# A nanobody against a Lacticaseibacillus dithiol-disulfide isomerase

The surface that the nanobody came to cover on this Lacticaseibacillus dithiol-disulfide isomerase was mostly helical, with a stretch of loop alongside. It brought together parts of the chain far apart in sequence and mixed aliphatic side chains with charged ones. None of these binders was made or assayed, so all structures and binding effects are predictions.

Target sequence: MLELFLFINPIGSRCREAELIVQRLSSELTQKISLRFVPLVNFKVIDQYMADAHLDSHNLALRNQLFDTAYQLAVDYKAAQFQGNQKARKLLIMEQAHMTIPVAPYDQETAYECLEAVGFDLDAFRDDRRREEMHHCLASDQAIAVEMGITKTPAVVIMNSASAGDGLRLGNLKSYERFKSVVQKIITQPEIQPSKDLFHVLQ

Starting nanobody (VHH): DVQLQESGGGLVQAGGSLRLSCAASGSTFPIEIMGWWRQAPGKEREFVARIFGTGSPKLADSVKGRFTISIDSAENTLALQMNRLKPEDTAVYYCFAVAFSDYWGQGTQVTVSS

Structure prediction before any mutation:
Amino acid sequence: MLELFLFINPIGSRCREAELIVQRLSSELTQKISLRFVPLVNFKVIDQYMADAHLDSHNLALRNQLFDTAYQLAVDYKAAQFQGNQKARKLLIMEQAHMTIPVAPYDQETAYECLEAVGFDLDAFRDDRRREEMHHCLASDQAIAVEMGITKTPAVVIMNSASAGDGLRLGNLKSYERFKSVVQKIITQPEIQPSKDLFHVLQ
Amino acid sequence: DVQLQESGGGLVQAGGSLRLSCAASGSTFPIEIMGWWRQAPGKEREFVARIFGTGSPKLADSVKGRFTISIDSAENTLALQMNRLKPEDTAVYYCFAVAFSDYWGQGTQVTVSS
């Protein structure tokens, strides 16, 4: 079975685009794939976001606000997974539309409106969000990214769960059709090994 | 790629009403949000109103009770009804949409004379 990991900065606009691409592909393929979003929230990621957006990283108040928005969105996603991964992905994509285009301070009222729109149990979500293990889940996501050598977001890693290989890394997710073609080729040609960095092959 | 076409701007006296429209076309991803921002001369662009595809509308505090936002999902047309207009509502009004990314119209001028 293929596993697809999407490493994201929760406030990154290119990351939301990648989320939409992989989510659409997961819903359209007849063959099931395991889709997992891996939010990465750290100051290296925030500093890269600020550089790309031509924002001054010496503005510590803004830097801290951006970190807090990214962190709160990641916690919402991890808490939402207790009610289903597909619902959690829908929640994150919807919250990002409201709070990261453009990036704004995290707003709990907006988050609860998104939860209602997707159809979450709000009391259960509130309880799950407060669980101490939320911090451990985010730390585990950081560790996975380090182990897989992820230095930039968005990044896609495709793994065969029956293989001990490193997985196939993909970048430049700007085209649904190109991404679909790559995934379909991997499905139909299982001898393609995930030990290569596919970024150079897809260029 | 979403294309946004605004209409309905113009000159109106204070206390009057105006209705802006925005038609959206061309998206291969669902449009999640549509809304309006405005920019007065010498000021930063500011939020006016937005609507979820399935959720409740949100309006800026400065326009609550005077402006109403609605969407005709059959025609992919956003409307902003502006009542009891004030001179401080004078601005270029921009339609925006969030689908695959964010998209902006070219803007329509609203001028409220005293």

Residues are numbered sequentially along each chain, not by an antibody scheme. Each step made substitutions in the template, meaning the best design up to that point.

Step 1. Phe100→Tyr added a hydroxyl to a ring in the binder's CDR3. The starting design had no reliable placement on the target, so the old contacts were unknown. The substitution was predicted to be harmful and was dropped. The variant could not be placed reliably either, leaving no structural explanation.

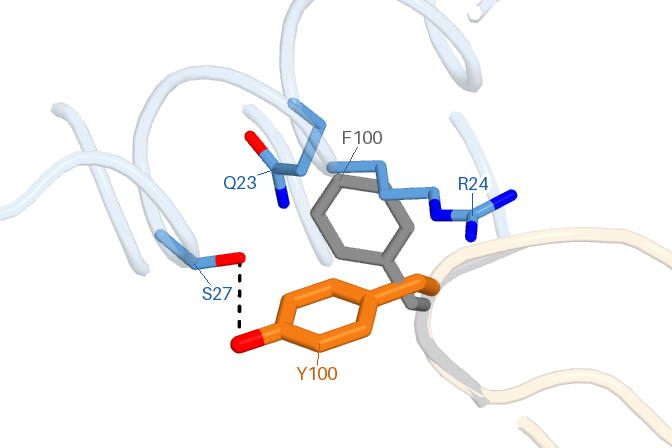
Phe100→Tyr near target Gln23, Arg24 and Ser27, with the old binder laid onto the new pose, the old side chain gray, the new one orange and target residues blue. Dashes in these pictures mark polar contacts in a single prediction; some don't hold up in repeat predictions, and the text doesn't count them.

Step 2. Glu32→Asp shortened an acidic side chain in CDR1, again with no known partners. Predicted affinity decreased, and the starting design remained the template. With both poses uncertain, the loss could not be traced to a contact.

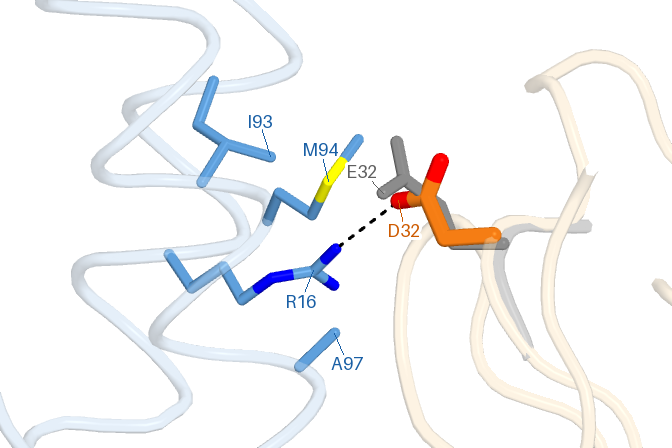
Glu32→Asp with target Arg16, Ile93, Met94 and Ala97.

Step 3. Phe29→Tyr put a hydroxyl on a CDR1 ring whose contacts were likewise undefined. The modelled interaction got stronger, and this variant became the template. The binder now had a definite pose, with its Tyr29 against target Leu20 and Arg24. Tyrosine plausibly suited this spot because it offered a ring to the leucine and a polar tip to the arginine.

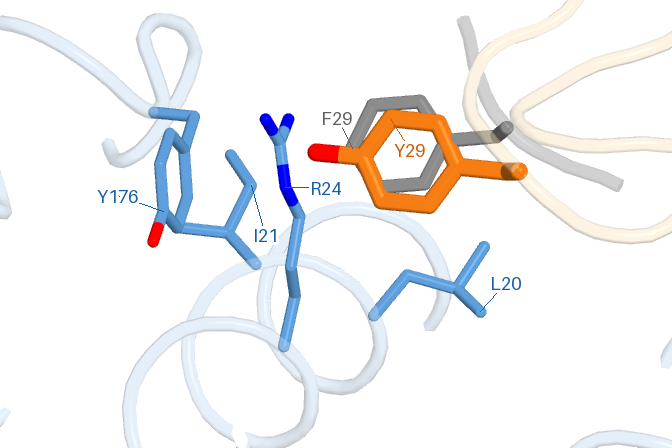
Phe29→Tyr with target Leu20, Ile21, Arg24 and Tyr176.

Step 4. Glu32→Pro + Ser101→Asp + Asp102→Gln altered CDR1 and CDR3 together. Binder Glu32 had rested on target Ala97, Ser101 had grazed target Glu17, and Asp102 had lain against target Ile101. By the model, the variant was far less likely to bind, and it was discarded. No dependable pose remained. Proline may have distorted CDR1, or target Glu17 may have repelled the new aspartate, but this step could not separate the effects.

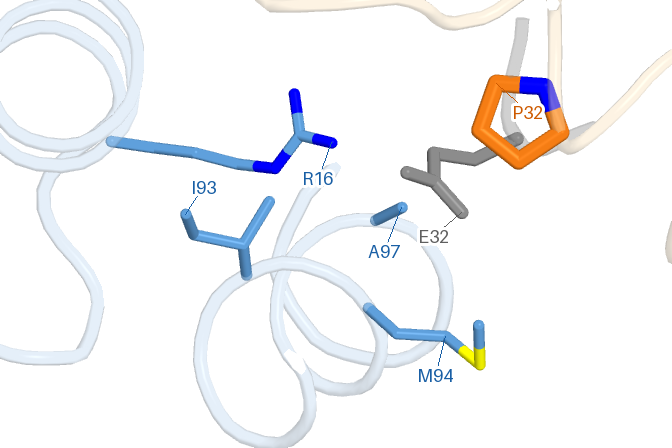
Glu32→Pro, with the variant laid onto the template's pose, near target Arg16, Ile93, Met94 and Ala97.

Step 5. Next came Arg50→Trp + Phe52→Tyr + Ala99→Gln. In CDR2, Arg50 had hydrogen-bonded to target His98 and Phe52 had contacted target His98 and Glu113, while Ala99 in CDR3 had a backbone hydrogen bond to target Arg16. Predicted affinity fell sharply, so the template stood. The model could no longer settle on a placement. All three replacements were larger, so crowding was possible, though none could be blamed individually.

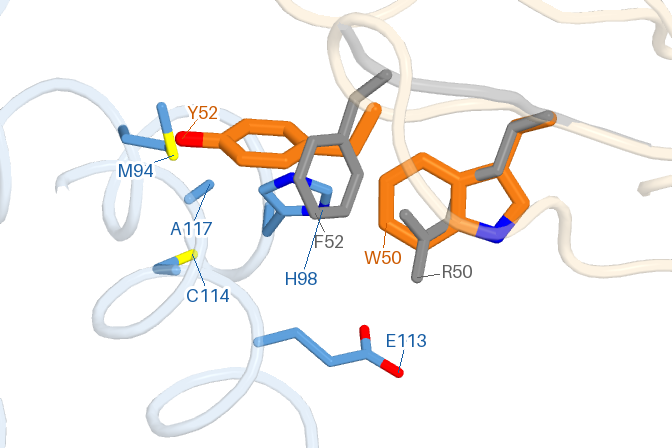
Arg50→Trp + Phe52→Tyr, overlaid on the template's pose, with target Met94, His98, Glu113, Cys114 and Ala117.

Step 6. Phe52→Met exchanged the CDR2 ring lying against target His98 and Glu113 for a flexible thioether. It was predicted to be harmless but offered no clear gain, and the template kept phenylalanine. Methionine touched the same residues, and binder Phe100 gained a backbone hydrogen bond to target Arg16. In this template, either side chain apparently served about equally well.

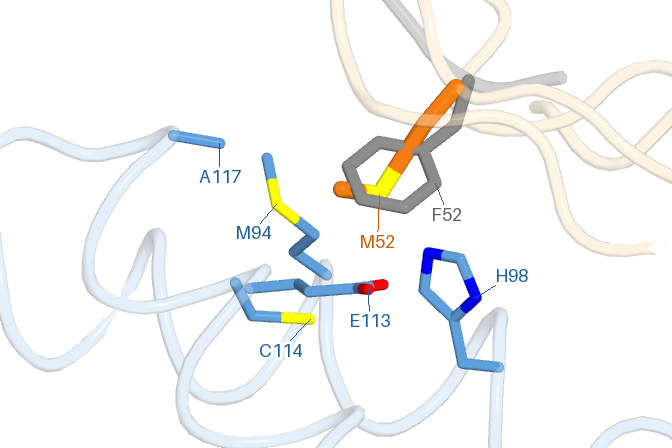
Phe52→Met with target Met94, His98, Glu113, Cys114 and Ala117.

Step 7. Glu32→Ser + Val98→Ile + Ser101→Tyr trimmed a CDR1 side chain and enlarged two in CDR3. Binder Glu32 and Val98 had both touched target Ala97, Val98 also reaching target Ile101, and Ser101 had brushed target Glu17. The modelled interaction got much weaker, and the set was rejected. The pose became uncertain. Extra bulk in CDR3 could have prevented a close approach, although the loss of the glutamate may also have counted.

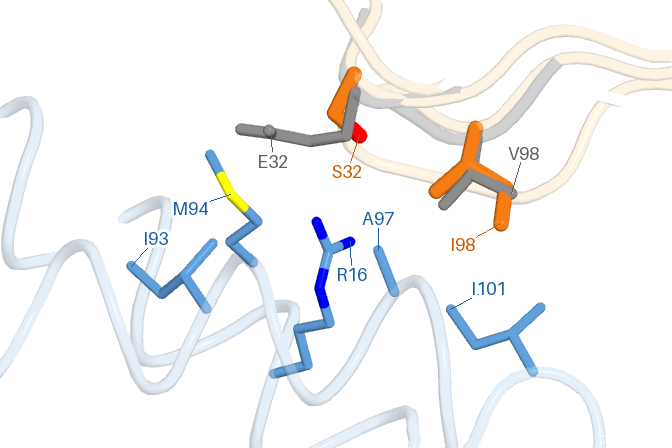
Glu32→Ser + Val98→Ile, overlaid on the template's pose, near target Met94, Ala97 and Ile101.

Step 8. Ile33→Lys + Gly53→Pro + Asp102→Asn changed one residue in each CDR. Binder Ile33 had sat against target Ala97 and His98, Gly53 had no persistent partner, and Asp102 had touched target Ile101. Predicted affinity increased greatly, and all three substitutions entered the template. Lys33 hydrogen-bonded to the backbone of target Ala97 and Ile101 while still touching His98, and binder Glu32 gained a backbone hydrogen bond to that histidine. Pro53 made no lasting contact, and Asn102 stayed against target Ile101. A lysine amine is a good donor to carbonyls exposed where a helix gives way to a loop, but this step alone could not assign the credit.

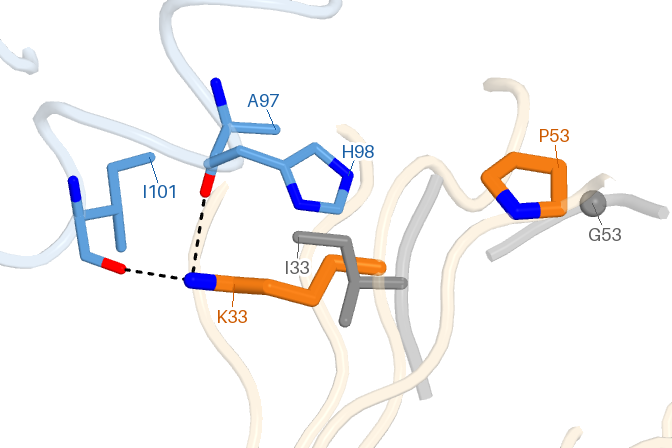
Ile33→Lys + Gly53→Pro with target Ala97, His98 and Ile101.

Step 9. Lys33→Tyr + Arg50→Thr + Ala99→Val involved three binder residues making polar contacts. Lys33 had bonded to the backbone of target Ala97 and Ile101, Arg50 by now formed a salt bridge with target Glu113, and Ala99 had its backbone bond to target Arg16. The combination was predicted to be very harmful and was not kept. It gave no trustworthy pose, perhaps because the lysine's hydrogen bonds and the salt bridge were removed together.

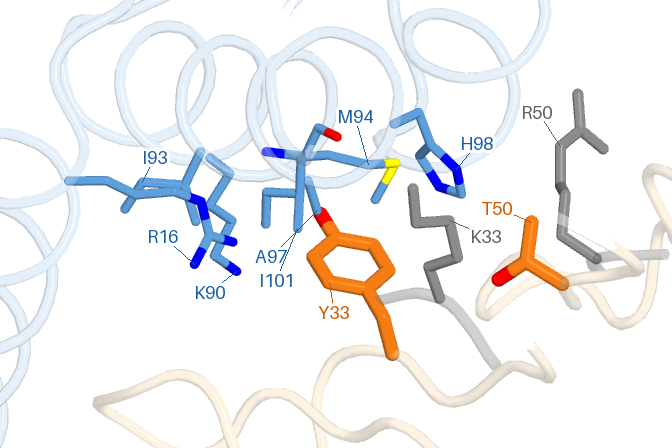
Lys33→Tyr + Arg50→Thr with target residues including Met94, Ala97, His98 and Ile101.

Step 10. Phe52→Met was tried on the current template, where the ring contacted target His98, Glu113 and Cys114. The modelled interaction became much stronger, and Met52 was carried forward. Its partners were the same as the ring's, so the contacts did not explain the gain. Since this substitution had been neutral in step 6, its value seemed to depend on the changes from step 8. Possibly the neighbouring Pro53 stiffened CDR2 so that a flexible side chain fitted better.

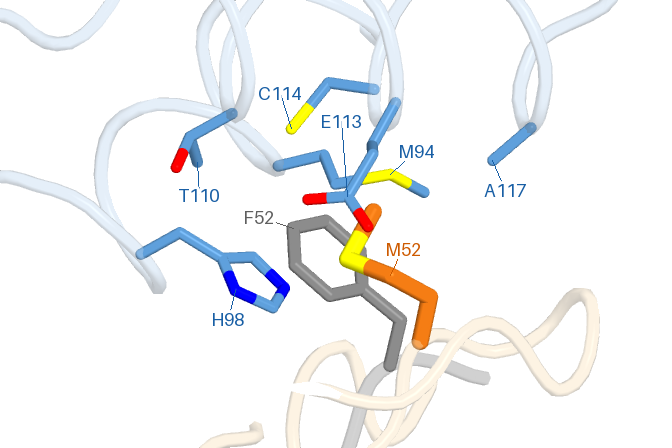
Phe52→Met with target residues including His98, Thr110, Glu113 and Cys114.

Step 11. Lys33→Ile restored the original CDR1 residue in place of the lysine bonded to the backbone of target Ala97 and Ile101. Predicted affinity dropped steeply, and lysine stayed. Isoleucine still touched target Ala97 and His98, but its side chain could not donate hydrogen bonds. Binder Glu32 also lost its backbone bond to target His98, and binder Val98 lost contact with target Ile101. This reversal isolated the value of Lys33 and suggested that its amine helped seat the surrounding residues.

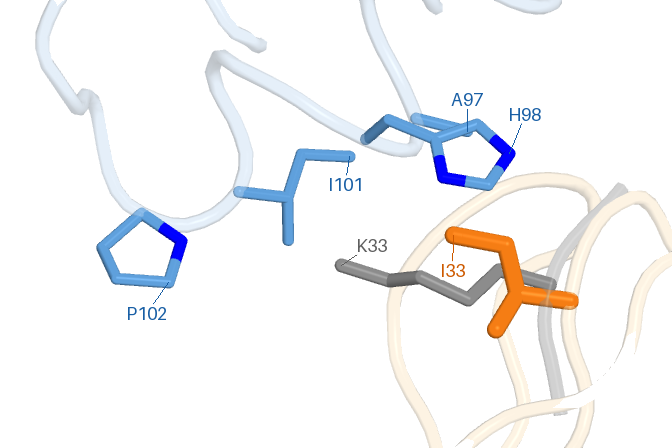
Lys33→Ile with target Ala97, His98, Ile101 and Pro102.

Step 12. Ala99→Asp placed a carboxylate at the CDR3 position that made a backbone hydrogen bond to target Arg16. The model judged this variant far less likely to bind, and alanine was retained. There was no reliable pose to inspect. An arginine nearby does not guarantee a salt bridge: the side chain may have pointed elsewhere, where added charge or bulk disturbed the loop.

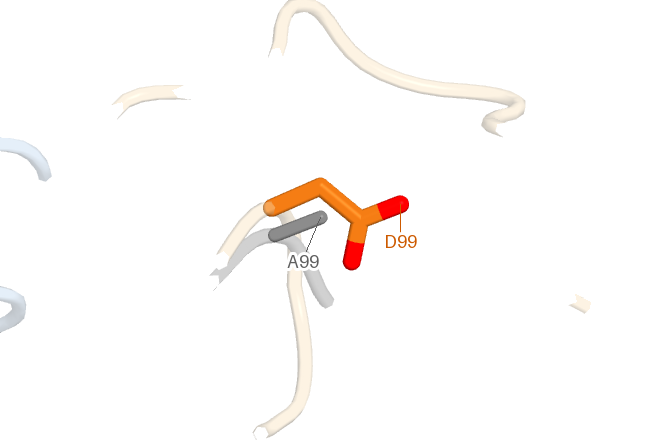
Ala99→Asp, overlaid on the template's pose, with no target residue close enough to be drawn.

Step 13. Arg50→Leu put a hydrocarbon side chain in place of the CDR2 arginine paired with target Glu113. The modelled interaction weakened greatly, leaving the template unchanged. Leucine only skimmed target Ile101 and Pro102. Along with the salt bridge went the hydrogen bond from binder Ser56 to target Glu113, and the contacts of binder Glu32 and Met52 with target Met94 and Cys114, respectively. The charge pair probably held this side of the binder in position.

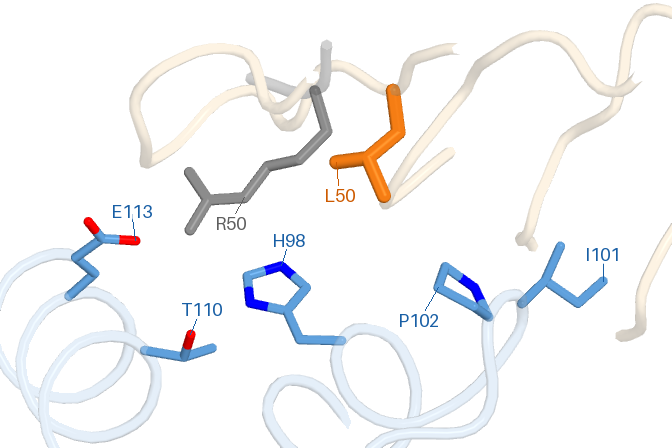
Arg50→Leu with target His98, Ile101, Pro102, Thr110 and Glu113.

Step 14. Ser101→Asp, earlier part of step 4, was made alone at the CDR3 position that lightly touched target Glu17. It was predicted to be strongly harmful and was dropped. The binder lost its defined placement, plausibly through repulsion between the two carboxylates. Even a marginal contact could apparently restrict which side chains were tolerated.

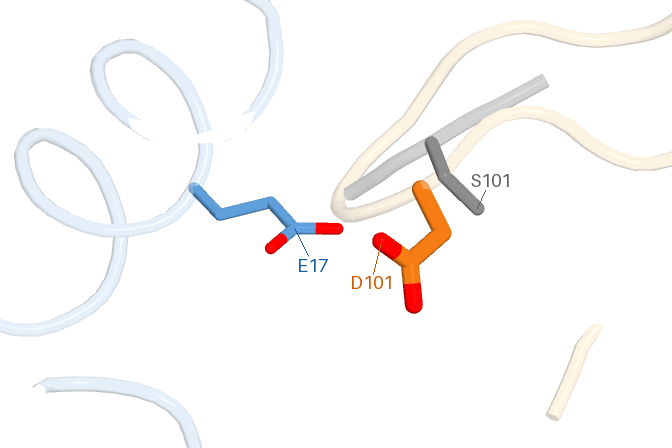
Ser101→Asp with target Glu17.

Step 15. Asn102→Ala removed the amide from the CDR3 residue lying against target Ile101. Predicted affinity was essentially unchanged, and the template kept asparagine. Alanine made only glancing contact with the isoleucine, which suggested that packing from this position contributed little.

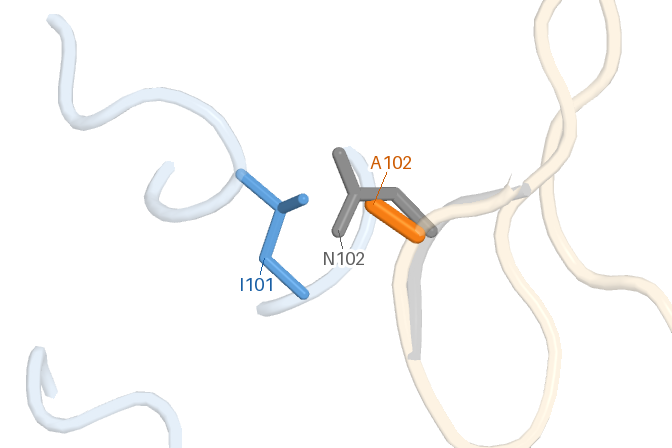
Asn102→Ala with target Ile101.

Step 16. Glu32→Arg + Lys33→Gly + Phe100→Tyr spanned CDR1 and CDR3. Binder Glu32 had contacted target Met94 and Ala97, with a backbone bond to His98. Lys33 had bonded to the target backbone, and Phe100 had covered target Glu17, Leu20 and Ile21. Binding became much less likely by the model, and the variant was set aside. No convincing pose emerged. Given step 11, losing the lysine may have been enough, though the other substitutions could have added to the cost.

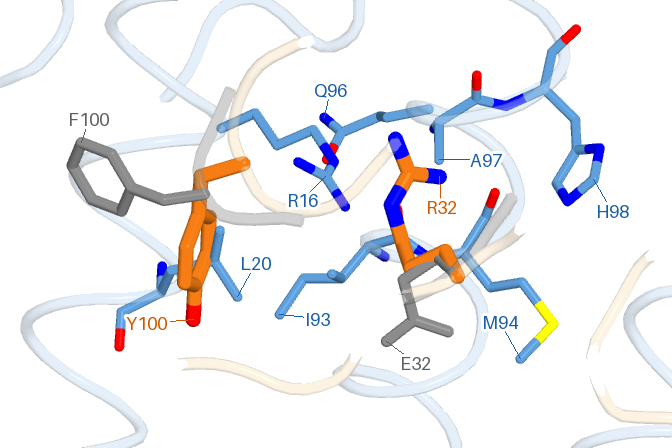
Glu32→Arg + Phe100→Tyr, overlaid on the template's pose, with target residues including Arg16, Leu20, Met94, Ala97 and His98.

Step 17. Glu32→Leu + Lys33→Ile + Phe100→Glu made the CDR1 pair beside target Ala97 and His98 hydrophobic, and replaced the ring over target Glu17, Leu20 and Ile21 with an acid. A large decrease in predicted affinity followed, and the template held. The placement was again unresolved. Ile33 had already been costly alone, and Glu100 would probably have been a poor match for an acidic and aliphatic patch.

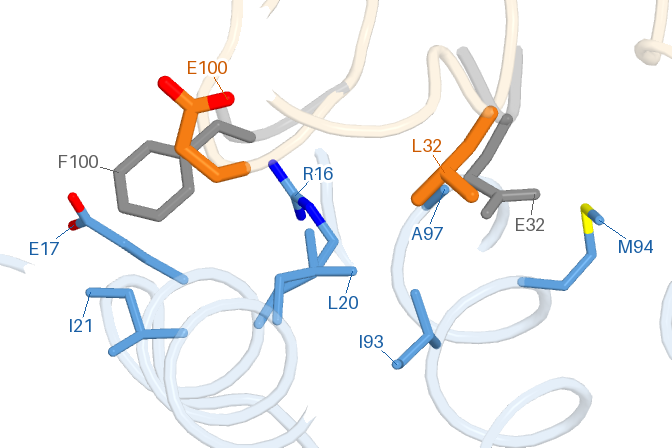
Glu32→Leu + Phe100→Glu with target residues including Glu17, Leu20, Ile21, Met94 and Ala97.

The best design was the template from step 10, carrying Phe29→Tyr + Ile33→Lys + Phe52→Met + Gly53→Pro + Asp102→Asn. Its interface was modelled with confidence, and it was predicted to be far more likely to bind than the starting nanobody.

Final sequence: DVQLQESGGGLVQAGGSLRLSCAASGSTYPIEKMGWWRQAPGKEREFVARIMPTGSPKLADSVKGRFTISIDSAENTLALQMNRLKPEDTAVYYCFAVAFSNYWGQGTQVTVSS

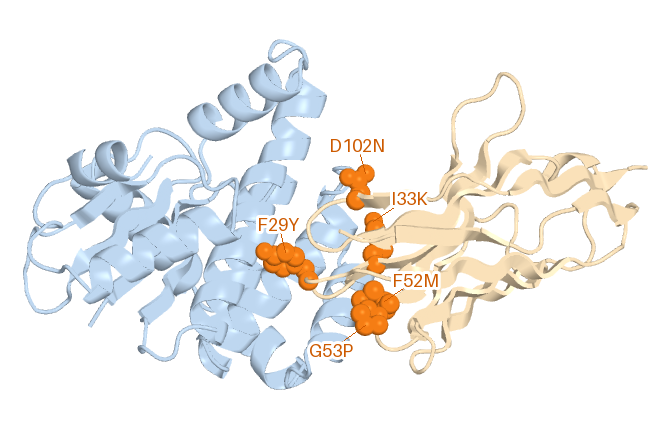
The final complex, with the target pale blue, the binder pale orange and the side chains that differ from the start as orange spheres.

Against this target, the predictions favored two basic binder residues with distinct jobs: Lys33, donating hydrogen bonds to the backbone of target Ala97 and Ile101, and Arg50, pairing with target Glu113 alongside binder Ser56. They also favored tyrosine at binder position 29, which in the final model lay on target Leu20 and Arg24 and hydrogen-bonded to the arginine. Methionine was preferred at position 52, against target His98, Glu113 and Cys114, though only in the later template.

Binder Glu32, Thr54 and Val98 added packing, respectively against target Met94 and Ala97, Ala117, and Ala97 and Ile101. The small Ala99 of the binder kept its backbone bond to target Arg16, and Phe100 covered target Glu17, Leu20 and Ile21. Binder position 102 tolerated alanine, while the contribution of Pro53 was never isolated. The predictions argued against hydrophobic replacements for Lys33 or Arg50 and against aspartate at binder positions 99 or 101. No variant altering Glu32 or Phe100 helped either, although that evidence came from uncertain poses or combined substitutions.